Client: The target is the flagellar basal body rod protein FlgB from Salmonella typhimurium.

Target sequence: MLDRLDAALRFQQEALNLRAQRQEILAANIANADTPGYQARDIDFASELKKVMVRGREETGGVALTLTSSHHIPAQAVSSPAVDLLYRVPDQPSLDGNTVDMDRERTQFADNSLKYQMGLTVLGSQLKGMMNVLQGGN

Starting minibinder: DLVKKVEKEQEEGKDINANAQEIILIVAEKKIGDSMPPEEKAEKMAKVRKYLRSERKKFIKALEKELKEAKKEQKALEKAHHQ

Modelled complex:
């Protein structure tokens, strides 16, 4: 049976999907850096990753999360954890109407992109090393 | 808070690394299964587990370095803010 391998591969894919989703949100913040009244948004990647782990163990009823509305849950993808995060910025920009901190958004975008690429390469690097160990050398 | 952000992201990295090593163990067992002397299988799996343990130690050391740098950066930001 390959059930363990399939579950483990799905977890890696879900983690990458969360990074890609965060990338899109951060890109939208950057694209709206000069849009009056726009409020920057983010997701809590660590909390969302824990939900993926819990769903795999069926503790909270993963069946409930398998509702047919799969790719269009816009409030959860963007703002359900972000309600508290959105309040960080608005206090400053009463004069500008612009709540985006461009330096912060660009830094987080770059960091998220780097971690996405690291997630892809760590598995490949360790697989290669394992294959070398099994072959007894070089 | 920079340090807290780094700590949260380190926990997700630990989970991802652990899952990647589980994949690697499964693949190693499947690969060895094609060459069947039982004592050789046990020795090769022991070598793979030792390799993965070494890689986990390197990963943990990298996380410790990252956290140390984040603490330095946070102290510098706090000085700039108060001074």
């Amino acid at each position: 049976m390959l059930d363990r391998l399939d579950a483990a591969l799905r977890f890696q894919q879900e983690a990458l999907n969360l990074r890609a989703q965060r990338q899109e949100i951060l890109a939208a913040n950057i694209a709206n850096a000069d849009t009056p009244g726009y409020q920057a948004r983010d997701i809590d990647f660590a909390s969302e990753l824990k939900k993926v782990m819990v769903r795999g163990r069926e503790e909270t009823g993963g069946v409930a999360l398998t509702l047919t509305s799969s790719h269009h849950i816009p409030a959860q993808a963007v703002s359900s954890p972000a309600v508290d995060l959105l309040y960080r910025v608005p206090d400053q920009p009463s004069l500008d109407g612009n709540t985006v901190d461009m330096d912060r958004e660009r830094t987080q975008f770059a960091d998220n992109s780097l971690k996405y690429q690291m997630g892809l390469t760590v598995l490949g690097s360790q697989l290669k090393g394992m294959m070398n160990v099994l072959q007894g050398g070089n | 808070d920079l340090v807290k952000k780094v700590e949260k992201e380190q926990e997700e990295g630990k989970d991802i690394n652990a899952n990647a090593q589980e994949i690697i163990l499964i693949v190693a067992e499947k690969k060895i299964g094609d060459s069947m002397p039982p004592e050789e299988k046990a020795e090769k799996m022991a070598k793979v587990r030792k390799y993965l343990r070494s890689e986990r130690k390197k990963f943990i050391k990298a996380l410790e370095k990252e956290l140390k740098e984040a603490k330095k950066e946070q102290k510098a930001l706090e000085k700039a803010h108060h001074q």

Consultant: Every structure and binding effect here is a computational prediction, not a measurement.

Client: What does A20I, in the binder's first helix, do in the first round?

Consultant: Predicted affinity increases. Alanine hardly reaches the target's Q12 and L123, whereas isoleucine rests against both and against V122. The larger side chain probably fills a mostly hydrophobic gap, although the binder's I24 loses contact with L123. A20I enters the working design.

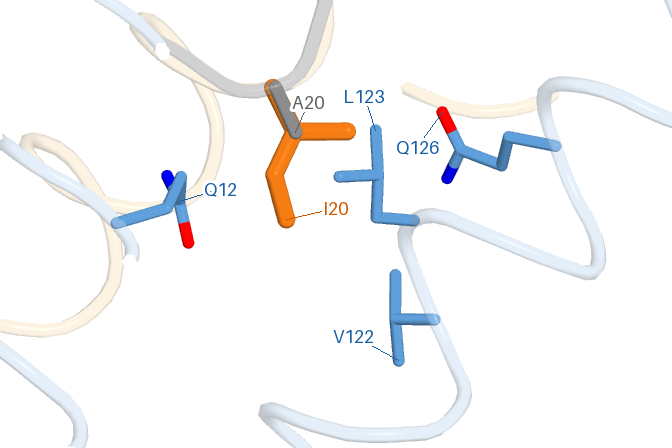
A20I, with the old side chain gray, the new one orange, and target residues Q12, V122, L123 and Q126 blue. Each close-up shows one of several predicted models, with close polar atoms joined by dashes; the discussion ignores those that don't recur across predictions.

Client: And I32A, farther along that helix?

Consultant: It is expected to reduce affinity. Isoleucine leans on the target's L134, which alanine only grazes, suggesting that hydrophobic bulk is useful here. The salt bridge from binder K8 to target D44 also disappears. I32 stays.

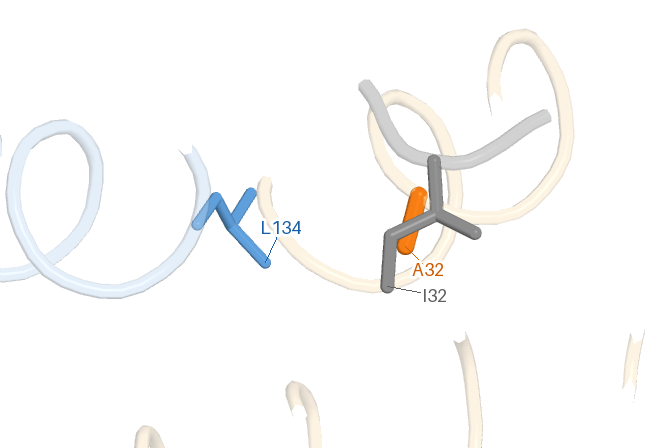
I32A beside target residue L134.

Client: What about K8E with I20A, both in the first helix?

Consultant: That is a poorer predicted binder, so neither is kept. Reversing the charge at position 8 removes the salt bridge to the target's acidic D44. Alanine at 20 gives up target L123, though it still meets V122 and its backbone hydrogen-bonds to Q12. The first round favors isoleucine there, but the cost of K8E alone is unknown.

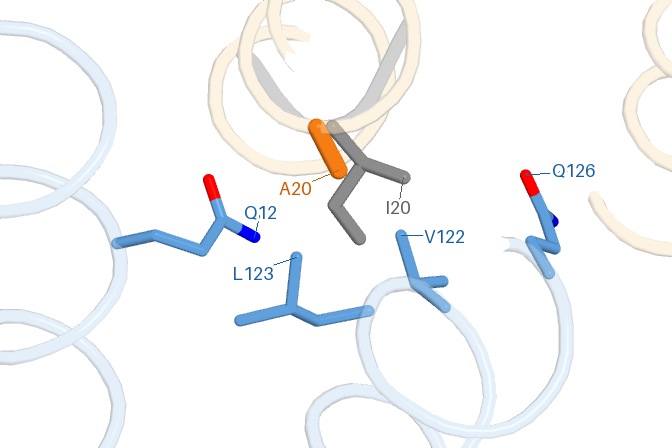
I20A among target residues Q12, V122, L123 and Q126.

Client: How does K30L, late in the first helix, fare?

Consultant: Predicted affinity is about the same. Lysine already lies against the target's L2, and leucine adds M1. Extra contact at the very tip of the target chain seems to be worth little, and the working design keeps K30.

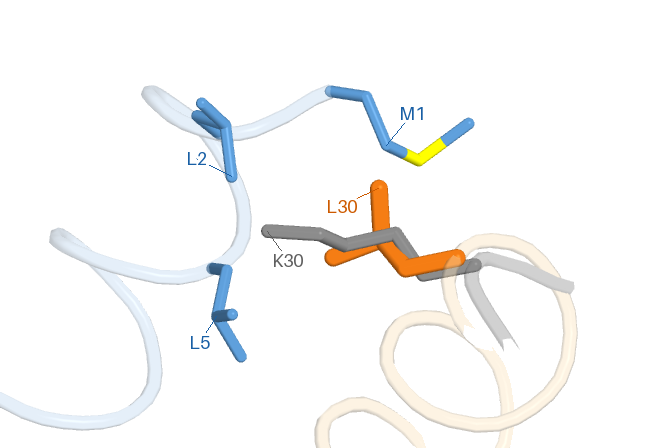
K30L near target residues M1, L2 and L5.

Client: Suppose the middle of that helix takes N19T, I20T and I24W.

Consultant: The variant is far less likely to bind, by the model, and is dropped. In the working design, N19 hydrogen-bonds to the backbone of target A8, I20 meets target V122 and L123, and I24 sits against target Q126, L127 and M130. The variant cannot be placed reliably, so its contacts are unknown. Polar threonine may suit position 20 badly, and tryptophan may crowd position 24.

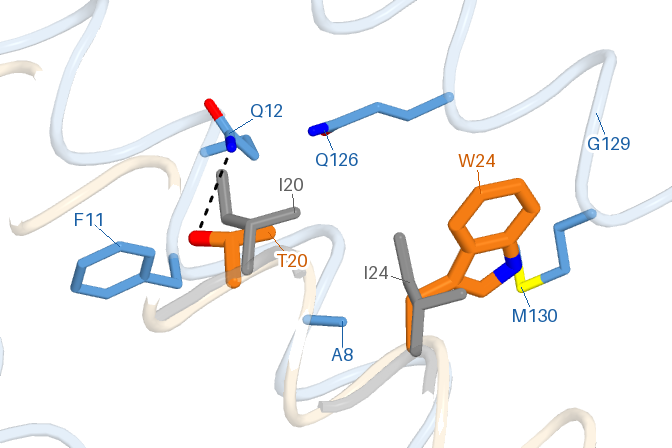
I20T and I24W, with the old binder overlaid on the new pose, near target residues including Q12, Q126 and M130.

Client: What happens with E12F, I20Y and I24S, on the same helix?

Consultant: Predicted affinity decreases sharply. Phenylalanine at 12 loses the salt bridge to target R19 and shifts from F45 toward L49 and K50. Tyrosine at 20 retains isoleucine's partners and hydrogen-bonds to the backbone of target G119. Serine at 24 hydrogen-bonds to target Q126 but abandons L127 and M130. New polar bonds may not repay that lost hydrophobic contact, though no mutation is isolated. The working design stands.

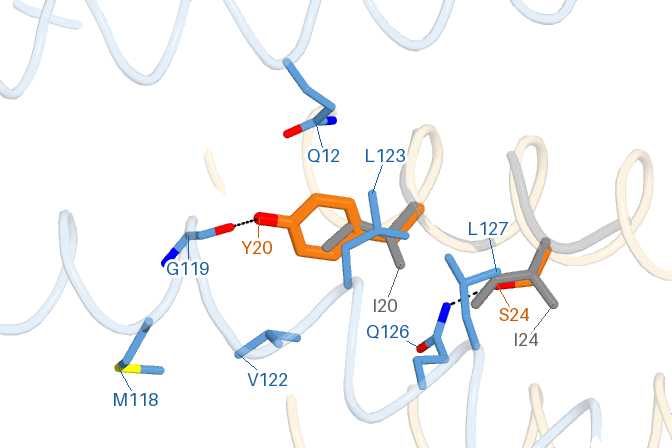
I20Y and I24S with target residues including Q12, G119, L123, Q126 and L127.

Client: And E12A, N19S and Q21N, also in the first helix?

Consultant: They make a much poorer predicted binder and are set aside. Beforehand, E12 pairs with target R19, N19 nestles against target A8, F11 and Q12, and Q21 only brushes target Q126. Afterward there is no dependable bound arrangement, so contacts cannot explain the loss.

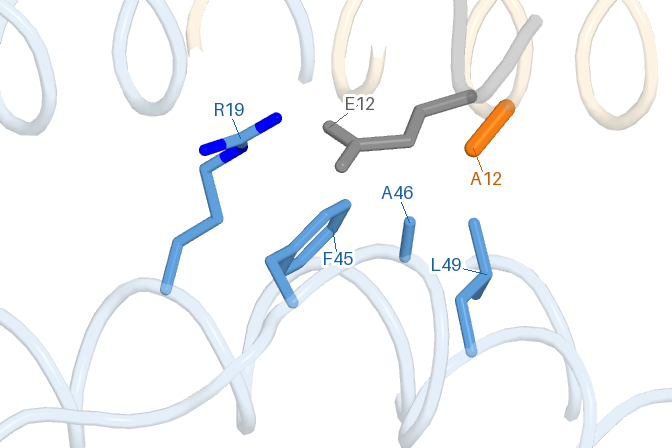
E12A with target residues R19, F45, A46 and L49.

Client: What if E12A comes with I24V instead?

Consultant: That pair is expected to enhance affinity greatly, and both join the working design. Alanine stays against the target's F45 and A46, losing glutamate's hydrogen bond to the A46 backbone, while the binder's E9 takes over the salt bridge to target R19. Valine preserves isoleucine's contacts with target Q126, L127 and M130. Smaller nonpolar side chains may let the helix settle more comfortably, but the credit cannot be divided.

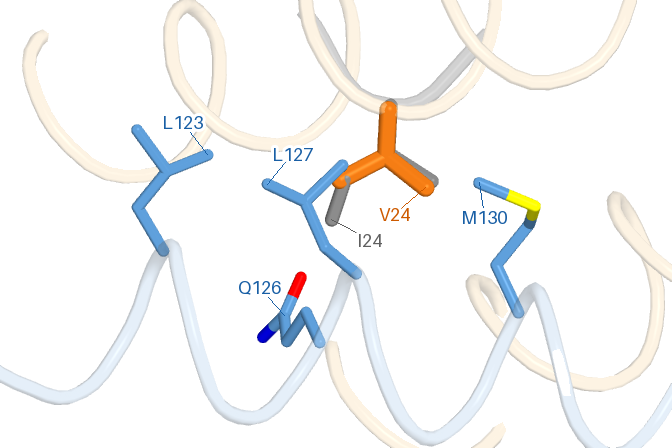
I24V among target residues L123, Q126, L127 and M130.

Client: What do V48I, Y51H and E66Q do in the second helix?

Consultant: By the model, that variant is much less likely to bind, so none is kept. In the working design, V48 rests on target M130 and L134, Y51 covers target Q126, G129, M130 and V133, and E66 scarcely reaches target K115. The variant's placement is too uncertain to show new contacts. Smaller, more polar histidine may cover that largely nonpolar patch poorly, or isoleucine may crowd it, but no mutation can be singled out.

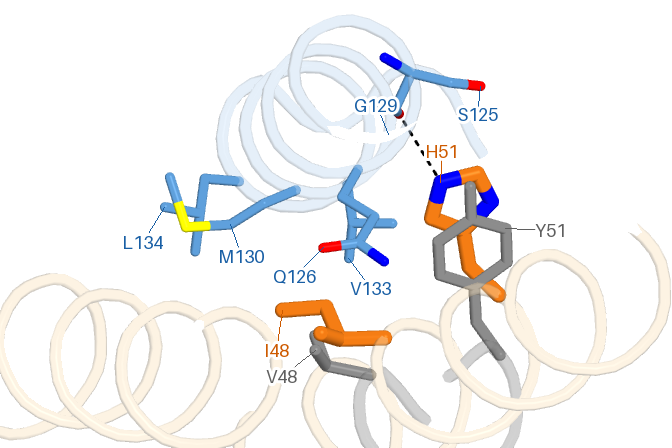
Y51H and V48I with target residues S125, Q126, G129, M130, V133 and L134.

Client: What about shortening two first-helix side chains, with I16V and V27A?

Consultant: Predicted affinity hardly moves. Isoleucine at 16 lies against target A15, F45 and L49, and valine at 27 against target L127 and M130. Their replacements only skim those surfaces, so the contacts suggest a loss that doesn't appear. Neither is carried forward.

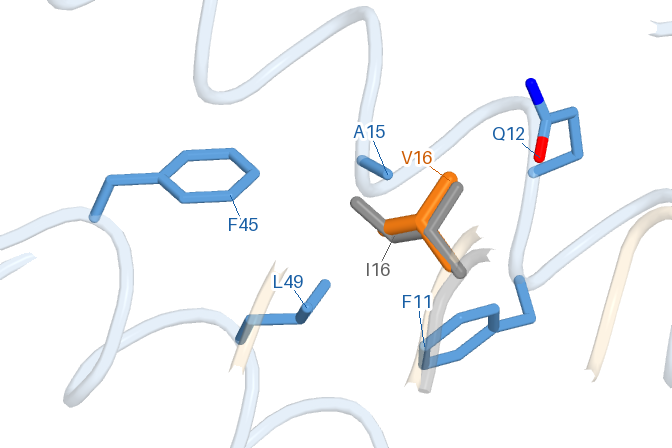
I16V facing target residues F11, Q12, A15, F45 and L49.

Client: How about G13Q and I32L in the first helix, with E43R in the second?

Consultant: Predicted affinity increases slightly, and the working design takes all three. Glutamine hydrogen-bonds to target R19, where glycine has no lasting contact, and it generally favors a helix more. Leucine meets target L134 as isoleucine does, and neither residue at 43 engages the target steadily. Binder E66 also gains a salt bridge to target K115. G13Q is a plausible contributor, but it isn't tested alone.

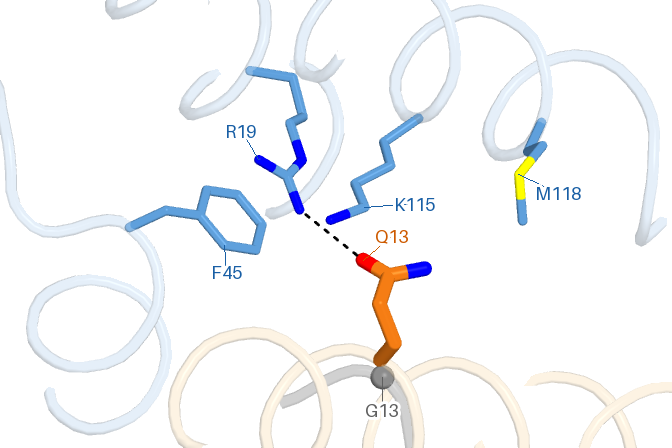
G13Q near target residues R19, F45, K115 and M118.

Client: What does N19T do by itself?

Consultant: The variant is about as likely to bind, by the model. Threonine loses asparagine's hydrogen bonds to target Q12 and the A8 backbone, yet still fits against A8, F11 and Q12. Those bonds therefore look dispensable, and the earlier loss with N19T may owe more to I20T or I24W. N19 remains.

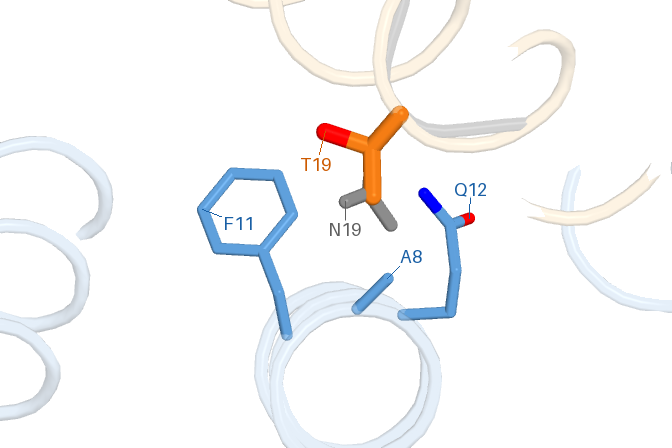
N19T beside target residues A8, F11 and Q12.

Client: And a longer side chain at 27, V27L?

Consultant: It is expected to leave affinity essentially unchanged. Leucine keeps valine's contact with target L127 and exchanges M130 for L5. Since alanine is also tolerated, alongside I16V, this position seems to accept several nonpolar sizes. The working design retains V27.

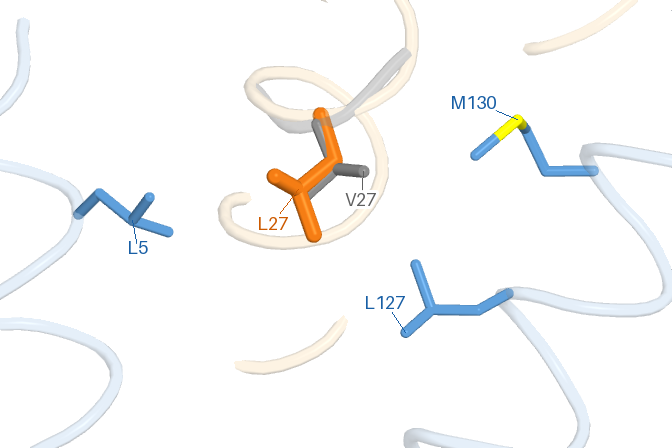
V27L among target residues L5, L127 and M130.

Client: What comes of N19F and I23L, plus Y51L in the second helix?

Consultant: Predicted affinity decreases steeply, and none is adopted. Phenylalanine at 19 loses asparagine's hydrogen bonds and touches only target F11. Leucine at 23 keeps target A8 and L9 but loses L5 and L123, so it no longer spans the target's N-terminal and C-terminal stretches. Leucine at 51 holds target G129, M130 and V133 but lets go of Q126. Any of these losses could matter.

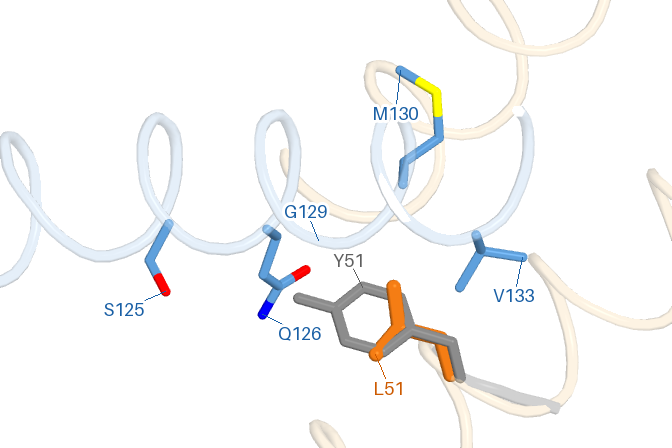
Y51L with target residues S125, Q126, G129, M130 and V133.

Client: How do A12M and N19Y do together?

Consultant: The result is a far poorer predicted binder, so the working design is unaltered. Methionine leaves alanine's partner, target F45, for L49 and K50. Tyrosine lies against target A8 and F11 without asparagine's hydrogen bonds, and binder Q13 loses its bond to target R19. Bulk at either position may push the helix out of place.

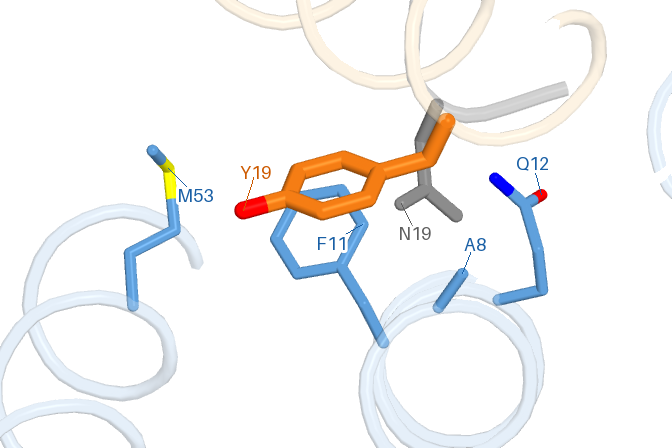
N19Y near target residues A8, F11, Q12 and M53.

Client: And I26L, in the first helix?

Consultant: Predicted affinity holds roughly level. Leucine covers the target's R4 and L5, as isoleucine does, and also reaches M1. As with K30L, touching the chain's tip brings no evident benefit, and I26 stays.

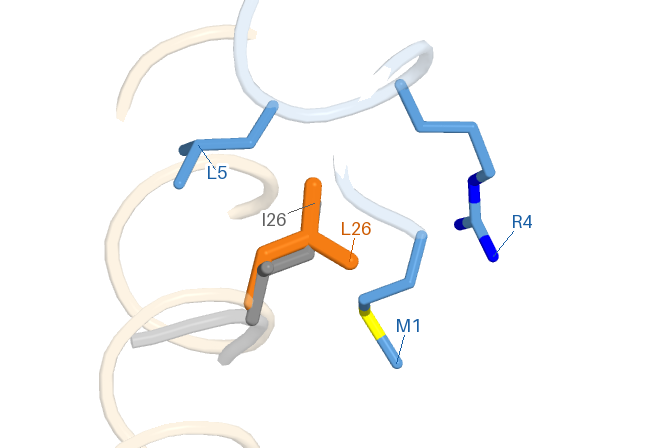
I26L beside target residues M1, R4 and L5.

Client: Which design is best overall?

Consultant: The working design with E12A, G13Q, A20I, I24V, I32L and E43R. It is a far better predicted binder than the start, with a confidently modelled interface.

Its sequence: DLVKKVEKEQEAQKDINANIQEIVLIVAEKKLGDSMPPEEKARKMAKVRKYLRSERKKFIKALEKELKEAKKEQKALEKAHHQ

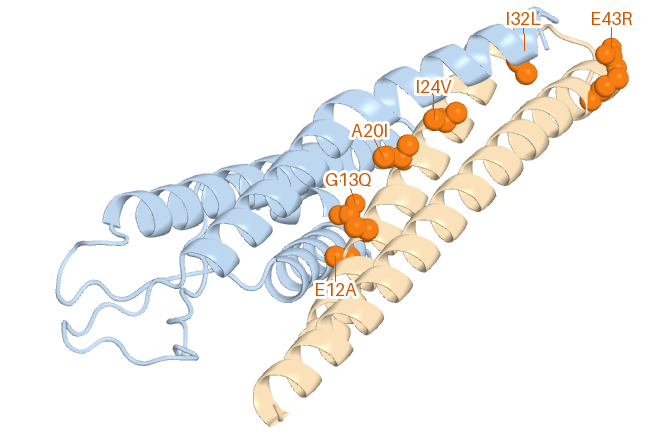
The whole final complex, with the target pale blue, the binder pale orange, and side chains that differ from the start as orange spheres.

Client: So what does FlgB want from a binder?

Consultant: The predictions favor a first helix with a nonpolar face of carefully matched sizes. Binder I20 fits against target V122 and L123, the only gain traced to a single mutation. Binder I23 spans target L5, L9 and L123, while compact A12 and V24, favored as a pair, meet target F45 and the L127 and M130 patch respectively. Isoleucine or leucine at 32 covers target L134. Around that face, binder K8 pairs with target D44, and binder E9 and Q13 engage target R19.

In the second helix, V48 and Y51 cover the target's surface around M130 and look worth preserving, though they change only in combinations. Positions 16, 26, 27 and 30 tolerate the nonpolar substitutions tried, and 19 accepts asparagine or threonine. The predictions disfavor alanine at 20 or 32. On the less certain evidence of combined mutations, they also disfavor an acid at 8, bulk at 12, aromatics at 19, threonine or tyrosine at 20, and serine or tryptophan at 24.